# Mutations in a minibinder against large ribosomal subunit protein bL9

The target was large ribosomal subunit protein bL9 from the PVC group.

Target sequence: MATSEVLLIEAVQGLGGEGDQVTVKAGFARNFLLPTKKAIPVNRSNRKQIEALKDRRAKREAKELDDAKAQAAKLGGTQIGIAVKTGEAGRMFGAVTSIHIHEKLVEAGYEIDRKKIHLEQPIKELGQHTFIVKVHPEVEVEMKIDVVSENPIVEPEAEEAAEGEAEAASEKE

Starting binder sequence: SMFDGLSPAQKRRLFRMEMEMLQGEFRMLKRLRRRARGRRRRELQRMIQGTIRQMYLIYMLYRAA

Predicted starting complex, target first:
């Protein structure tokens, strides 16, 4: 088993990002990563370059965290709502899921991966409910969604019919 | 609130009237959005969200009354 240790100088899918030090099969490093300049070998002769790349990685990660905090602040100020079909007594026919929430966030102009949206349970009732968006592994925001009925709510009318009692009582005075 | 001073029957009637108007507007805006693109579509989406917000507020005010 021949392996080689390299420092990535750009993101390689499935392997890591800029500044990541990874161990790979020697053939993969020799035949792909090094010739295409996606990585450099880790040895004492390039110590200065490695330090610079590690510094660049650290600055990139700090920038990403700061950007995530800014996005979380914008999300926290965002109000979203969904109108659903209801049946008798305002009962929802189905549930609002993370898929529906994702659609509403995209409509609001946010590019958020569906996997980052966490809803504890599907929403089965009208009203205001909460869910979590994990913008970054260290940054999450609790958001609210308003669930309303898009159609009239049909309720029993028996209470209004009771007025006939008063009419009957007035007959026998 | 808009329900202050009303009998229970008056509150139900007002709530139903207001909600049905907003629901009609919601459906009209959805029909317009189906045909719209670009800036017009985004504008209609904002209007739809505004209508949903108003439906929620009316519902909450009614429940509190």
């Amino acid at each position: 088993m021949a392996t080689s240790e390299v420092l990535l100088i750009e993101a390689v899918q499935g392997l890591g990002g800029e500044g990541d030090q990874v161990t790979v099969k020697a053939g993969f490093a020799r035949n792909f990563l090094l010739p295409t300049k996606k990585a450099i070998p880790v040895n004492r002769s390039n110590r200065k370059q490695i330090e610079a790349l590690k510094d660049r990685r650290a600055k990139r990660e700090a920038k990403e965290l700061d950007d995530a905090k800014a996005q979380a602040a914008k999300l926290g100020g965002t109000q979203i709502g969904i109108a659903v079909k209801t049946g008798e007594a305002g009962r929802m026919f189905g549930a609002v899921t993370s898929i529906h929430i994702h659609e509403k966030l995209v409509e609001a102009g946010y590019e958020i991966d569906r996997k980052k949206i966490h809803l504890e349970q599907p929403i089965k009732e009208l009203g205001q409910h909460t869910f979590i968006v994990k913008v970054h592994p260290e940054v999450e925001v609790e958001m609210k969604i308003d669930v309303v009925s898009e159609n009239p709510i049909v309720e029993p009318e028996a209470e209004e019919a009771a007025e006939g009692e008063a009419e009957a009582a007035s007959e026998k005075e | 609130s808009m329900f202050d001073g009303l009998s229970p029957a008056q509150k139900r009637r007002l709530f139903r009237m207001e909600m049905e108007m907003l629901q009609g507007e919601f459906r009209m805006l959805k029909r317009l959005r189906r045909r719209a693109r670009g800036r017009r579509r985004r504008e209609l989406q904002r209007m739809i969200q505004g209508t949903i917000r108003q439906m929620y507020l009316i519902y909450m005010l009614y429940r509190a009354a």

All structures and effects below rest on a model's prediction and rating of the interface, not on measurement.

## Round 1: E20Y/R42P

The binder mutations E20Y/R42P left predicted binding about the same. In helix 1, Y20 lay against target P152 as E20 had, while position 42 in helix 2 made no steady contact before or after. Elsewhere the binder gained contacts with target E107, E155 and E163 and lost one with Q79, to no net benefit. The starting design was retained.

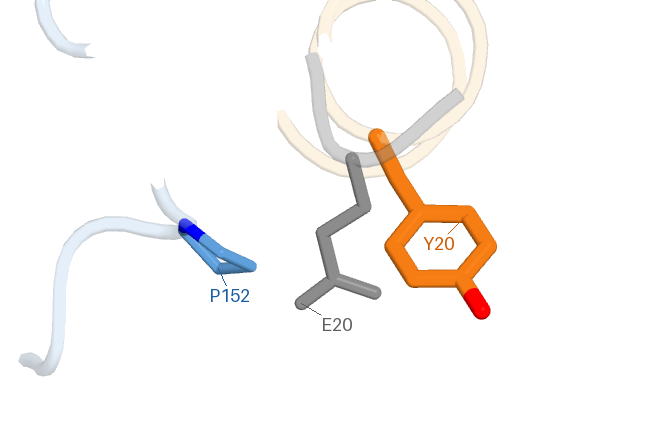
E20Y beside target P152, with the old side chain in gray, the new one in orange and the target in blue. Throughout, dashed lines are the polar contacts of just the one model drawn; some don't hold up in repeat predictions, and the text doesn't count them.

## Round 2: Y56N

With Y56N in helix 2, the modelled interface deteriorated. Y56 had rested against target G127, Q128 and D146, and the variant could not be placed with confidence. The small, polar asparagine probably could not cover this patch of loop and strand, and Y56 stayed.

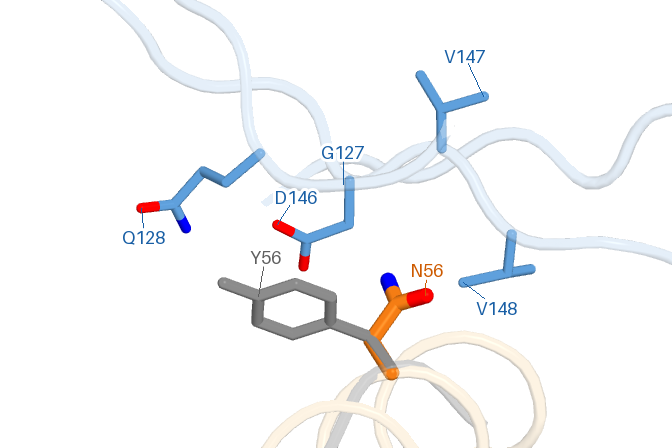
Y56N, laid onto the earlier design's pose, with target G127, Q128 and D146 to V148.

## Round 3: R27H

R27H in helix 1 gave stronger predicted binding. Histidine preserved the arginine's hydrogen bond to the backbone of target E150 and also packed against that residue. The compact ring may fit this loop more closely than a long, flexible side chain. This variant became the best design so far.

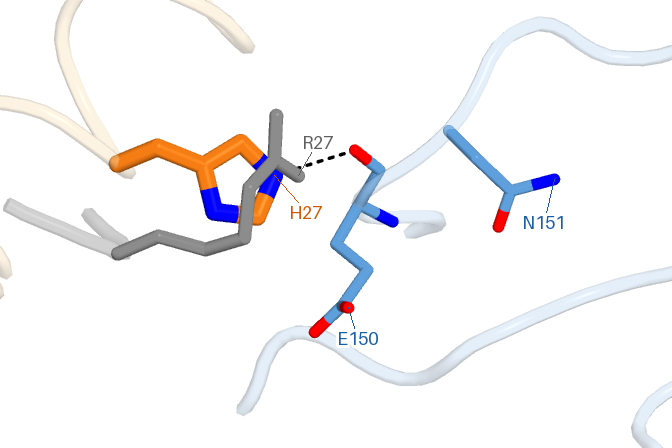
R27H next to target E150 and N151.

## Round 4: R12F

R12F in helix 1 made no appreciable difference to the modelled interface. A salt bridge to target E163 gave way to packing against E155. Binder F15 and Y59 picked up contacts with target I153 and L126, respectively, while binder Q23 lost its contact with P152. These gains and losses may have cancelled, and the mutation was not kept.

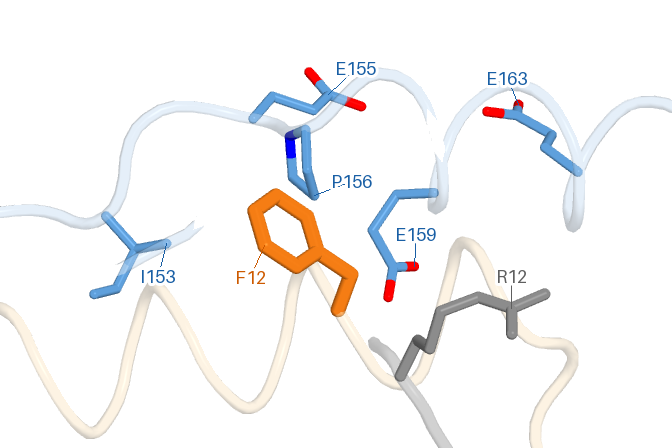
R12F among target I153, E155, P156, E159 and E163.

## Round 5: R13Y/I52L

The R13Y/I52L variant was expected to be a much weaker binder and was dropped. R13 in helix 1 had no steady partner, whereas I52 in helix 2 had sat against target strand residues G81, I82 and V148. No reliable binding arrangement emerged. Leucine's different branching may fit that surface poorly, although neither mutation was tested alone.

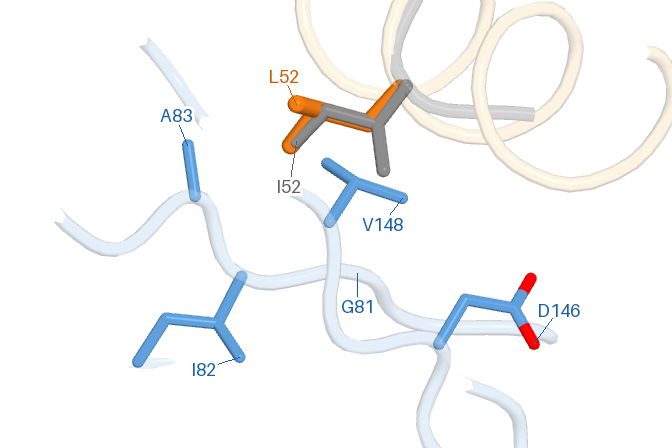
I52L facing target G81, I82, A83, D146 and V148.

## Round 6: R13Y/Q49V

Predicted binding was far weaker with R13Y/Q49V, and the pair was discarded. Q49 in helix 2 had packed against target G81 and hydrogen-bonded to its backbone, a bond that valine's side chain cannot make. The variant's placement was uncertain. Loss of the bond is a plausible cause, but R13Y, shared with the previous round, could also have contributed.

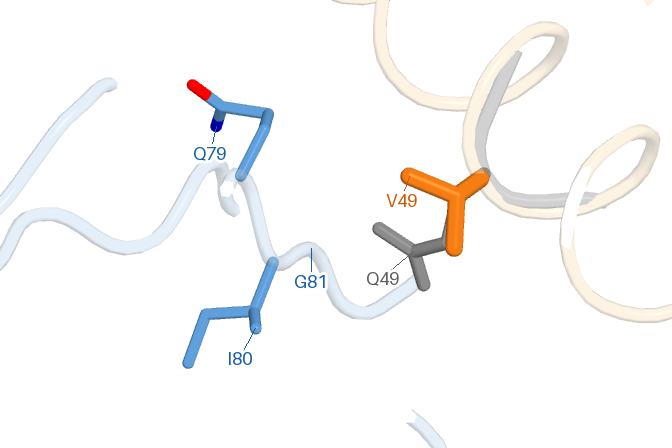
Q49V alongside target Q79, I80 and G81.

## Round 7: Q49M

Q49M alone made the modelled interface deteriorate sharply, so Q49 was retained. The model no longer settled on a position for the binder. Methionine is about as long as glutamine but lacks its amide, which suggests that the hydrogen bond to target G81 mattered more than simply filling the space.

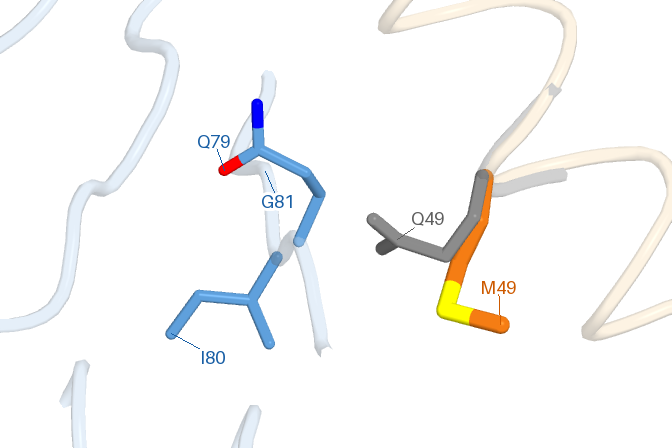
Q49M with target Q79, I80 and G81.

## Round 8: E20L/Q23N

E20L/Q23N, both in helix 1, greatly weakened predicted binding and was not kept. Binder E20 had touched target P152, and Q23 had hydrogen-bonded to the target backbone at S149 and N151 while lying along E150 to P152. The variant had no dependable pose. Asparagine may be too short to reach this stretch, though its effect was not separated from that of E20L.

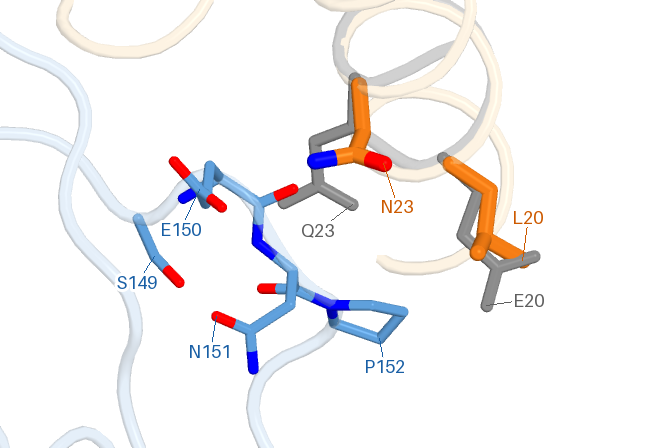
Q23N and E20L, laid onto the earlier design's pose, with target S149 to P152.

## Round 9: Q23I/F26Y/Q49K

Combining Q23I/F26Y/Q49K produced a far poorer modelled interface, and the variant was set aside. The mutations removed the binder amides that had bonded to target S149, N151 and G81, and added a hydroxyl to the helix 1 ring that had lain against target A83 and E150. The new contacts could not be assigned reliably. Given round 7, losing Q49 might alone account for the result.

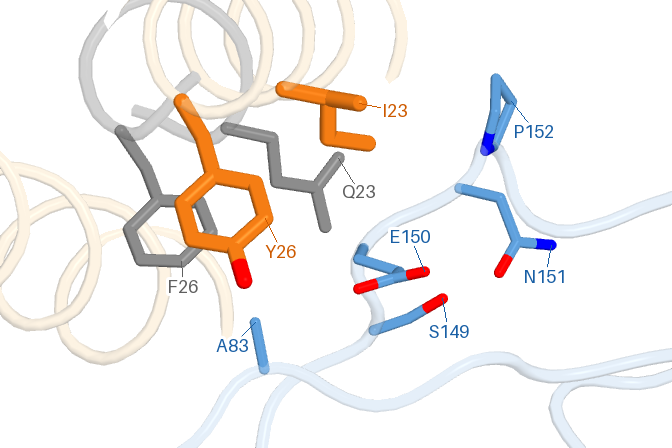
Q23I and F26Y near target A83 and S149 to P152.

## Round 10: R16H/R53Y

R16H/R53Y was expected to yield a much weaker binder, so both arginines stayed. R16 in helix 1 had only grazed target E155, and R53 in helix 2 had leaned on target Q79. These modest contacts do not readily explain why the variant could not be confidently placed. Reduced positive charge opposite an acidic surface is one possibility.

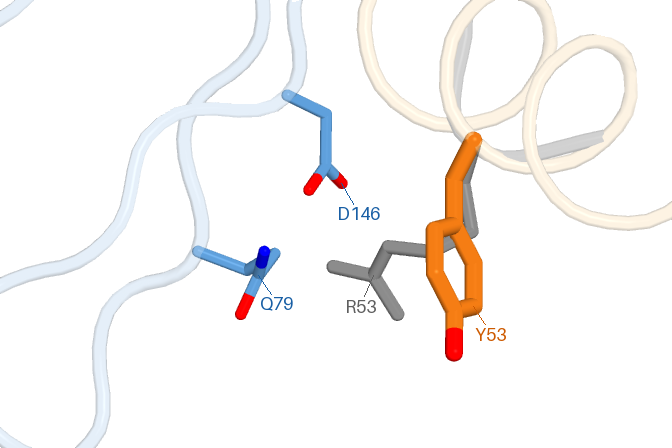
R53Y, laid onto the earlier design's pose, with target Q79 and D146.

## Round 11: A9R/E20M/Q49T

The modelled interface deteriorated with A9R/E20M/Q49T, and none of the three was kept. In helix 1, position 9 traded a marginal contact with target E167 for one with E163, and M20 still met target P152. Binder T49, however, lost the bond and packing at G81 and merely brushed Q79. That loss seems the likeliest cause, as threonine is polar but has less reach than glutamine.

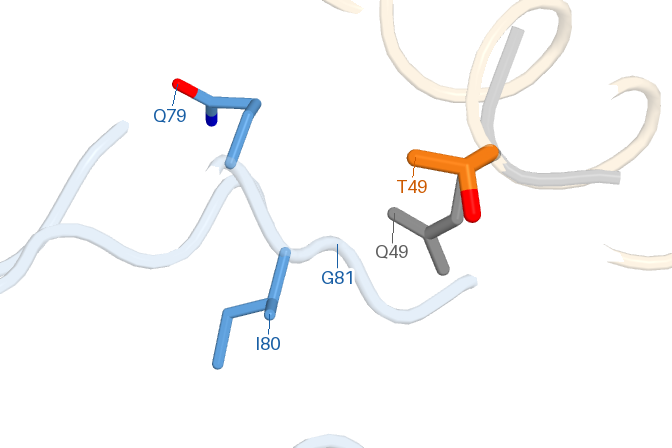
Q49T opposite target Q79, I80 and G81.

## Round 12: A9E/I52V

A9E/I52V led to much weaker predicted binding and was rejected. The variant had no well-defined position on the target. Valine removed a methyl group from the side chain that had met target G81, I82 and V148, while glutamate put a negative charge near target E167. Looser packing, charge repulsion or both could have been responsible.

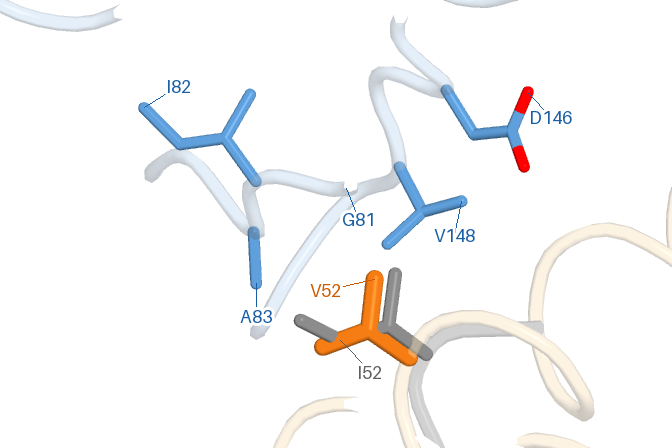
I52V facing target G81 to A83, D146 and V148.

## Round 13: H27N/I52V

With H27N/I52V, the modelled interface deteriorated severely, and the best design so far was unchanged. H27N removed the ring that had rested on target E150, and the resulting pose was unreliable. A second large loss involving I52V pointed toward position 52, although the accompanying mutation could have been harmful each time.

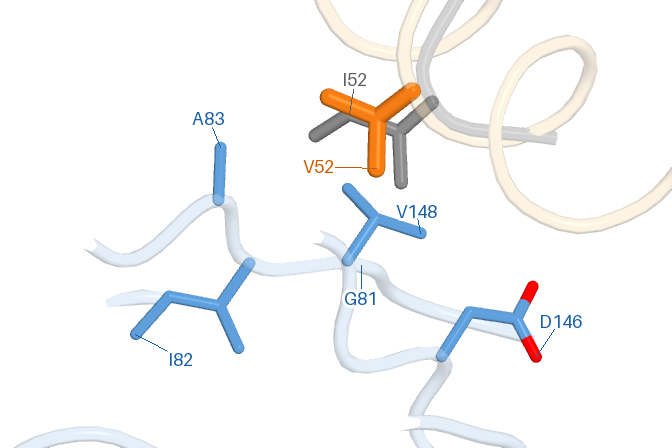
I52V with target G81, I82, A83, D146 and V148.

## Round 14: R16H/I52L

Predicted binding fell steeply for R16H/I52L, which was not adopted. The binder could not be positioned with any certainty. Since R16 had made only a glancing contact with target E155, disturbed packing at target G81, I82 and V148 seems the likelier cause. Both mutations had appeared in earlier unfavorable pairs, however, so neither could be cleared.

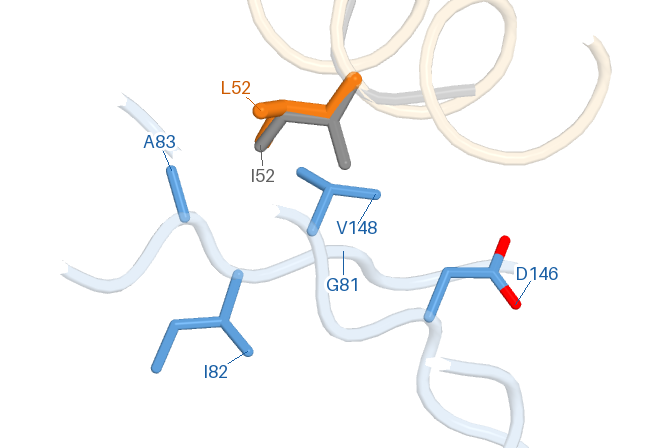
I52L beside target G81 to A83, D146 and V148.

## Round 15: S7G/A9R/R33K

The modelled interface improved with S7G/A9R/R33K. In helix 1, K33 formed a salt bridge with target E107, which R33 had scarcely reached. Position 9 shifted from a faint contact with target E167 to one with E165, loop position 7 still had no steady partner, and binder R12 gained packing against target E155. Better charge pairing may explain the gain, but no mutation was isolated. All three were carried forward.

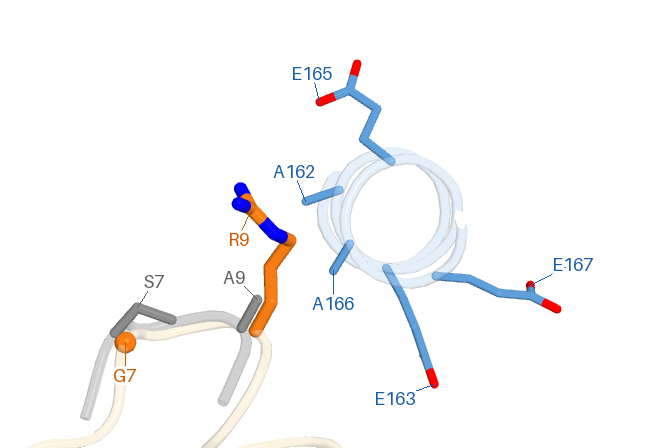
A9R and S7G with target A162, E163 and E165 to E167.

## Round 16: Q23I/Y56M

The Q23I/Y56M variant was expected to be a stronger binder and became the best design so far. I23 gave up the glutamine's hydrogen bonds but still lay along target E150, N151 and P152. M56 kept contact with target G127 and D146, lost Q128 and gained V147 and V148.

Flexible, nonpolar methionine may suit this valine-containing strand, though the two mutations were not separated. The hydrogen bonds from position 23 were evidently dispensable here, which suggests that Q23I was not the main problem in round 9.

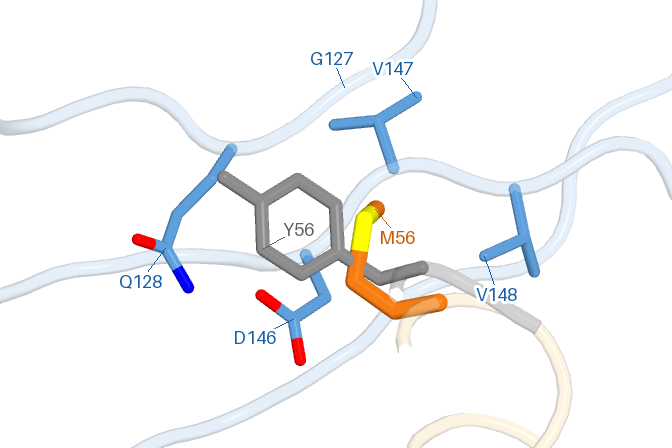
Y56M among target G127, Q128, D146, V147 and V148.

## Round 17: I23H/F26L/Q49S

I23H/F26L/Q49S left predicted binding far weaker and was discarded. It altered the binder's contacts with target E150 to P152, A83 and G81 all at once, and no trustworthy pose remained. Serine is probably too short to reproduce the bond from Q49, and the other two mutations may have cost packing as well.

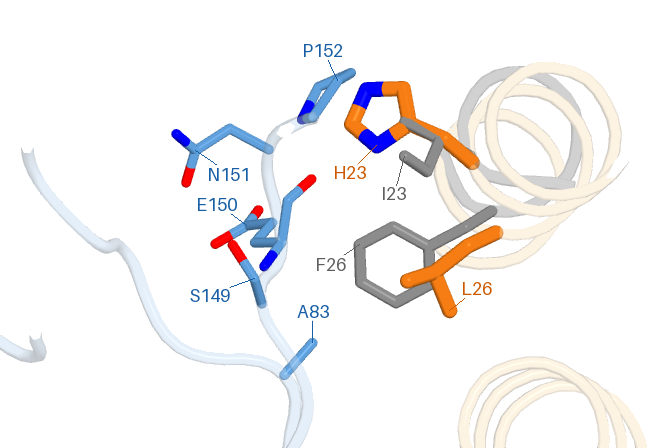
I23H and F26L near target A83 and S149 to P152.

## Round 18: E20W

After E20W, predicted binding was essentially unchanged, and E20 was retained. Tryptophan lay against target P152, as glutamate and tyrosine had, and binder Y59 gained a contact with target G127. Position 20 appeared to accept quite different side chains without profiting from a larger one.

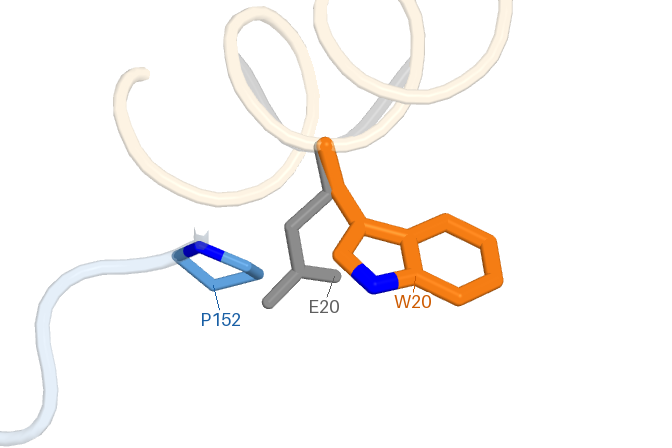
E20W next to target P152.

## Round 19: P8V/R13K/F26I

P8V/R13K/F26I, all in helix 1, made the modelled interface deteriorate and was not kept. Position 8 still only skimmed target E163, and position 13 still lacked a steady contact. Whereas F26 had packed against target A83 and E150, I26 hardly reached A83. Binder K30 gained a salt bridge with E150, and R9 lost packing against target E167. Loss of the aromatic ring is the most plausible cause, though it was not tested alone.

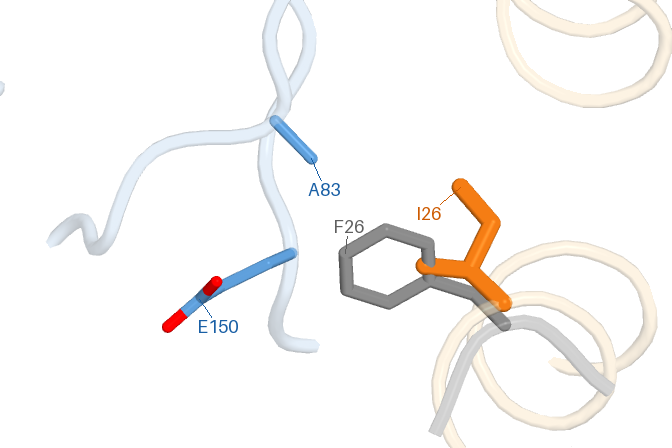
F26I with target A83 and E150.

## The final design and what the predictions favor

The best design overall came from round 16 and carried S7G/A9R/Q23I/R27H/R33K/Y56M. Its predicted binding was far stronger than that of the starting design, and its interface was modelled with confidence.

Final binder sequence: SMFDGLGPRQKRRLFRMEMEMLIGEFHMLKRLKRRARGRRRRELQRMIQGTIRQMMLIYMLYRAA

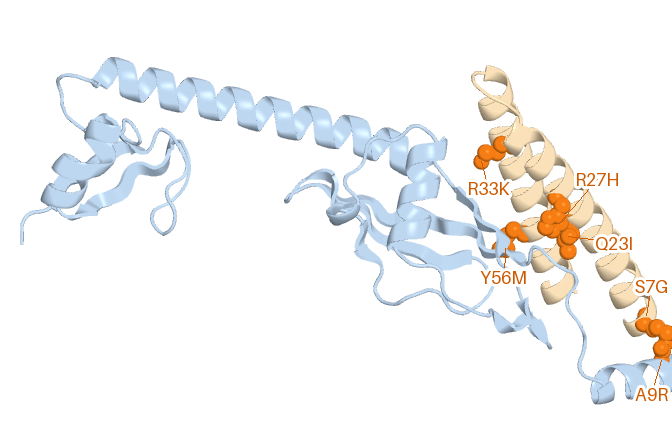
The whole final complex, with the target in pale blue, the binder in pale orange and side chains that differ from the start as orange spheres.

On binder helix 2, the predictions favor a close fit to the target's strands. Position 49 calls for glutamine, which bonded to the backbone of target G81, and position 52 for isoleucine, against target G81, I82 and V148. M55 extended the packing at V148. Position 56 suits a sizeable, largely nonpolar side chain such as methionine, covering target G127 and D146 to V148.

On helix 1, they favor packing along the target's E150 to P152 loop, with isoleucine at 23, phenylalanine at 26 reaching target A83, and histidine at 27 bonding to the E150 backbone. Positive side chains suit the acidic flanks: in the final model, binder K33 paired with target E107, R9 with E167, and R12 with E155, E160 and E163. Position 12 nevertheless tolerated phenylalanine, and position 20 tolerated large aromatic rings.

The predictions argue most directly against replacing Q49 or putting a small polar residue at 56. On the less certain evidence of combined mutations, they also disfavor leucine or valine at 52, replacing F26, asparagine at 23 or 27, and making the binder less positive at 9, 16 and 53.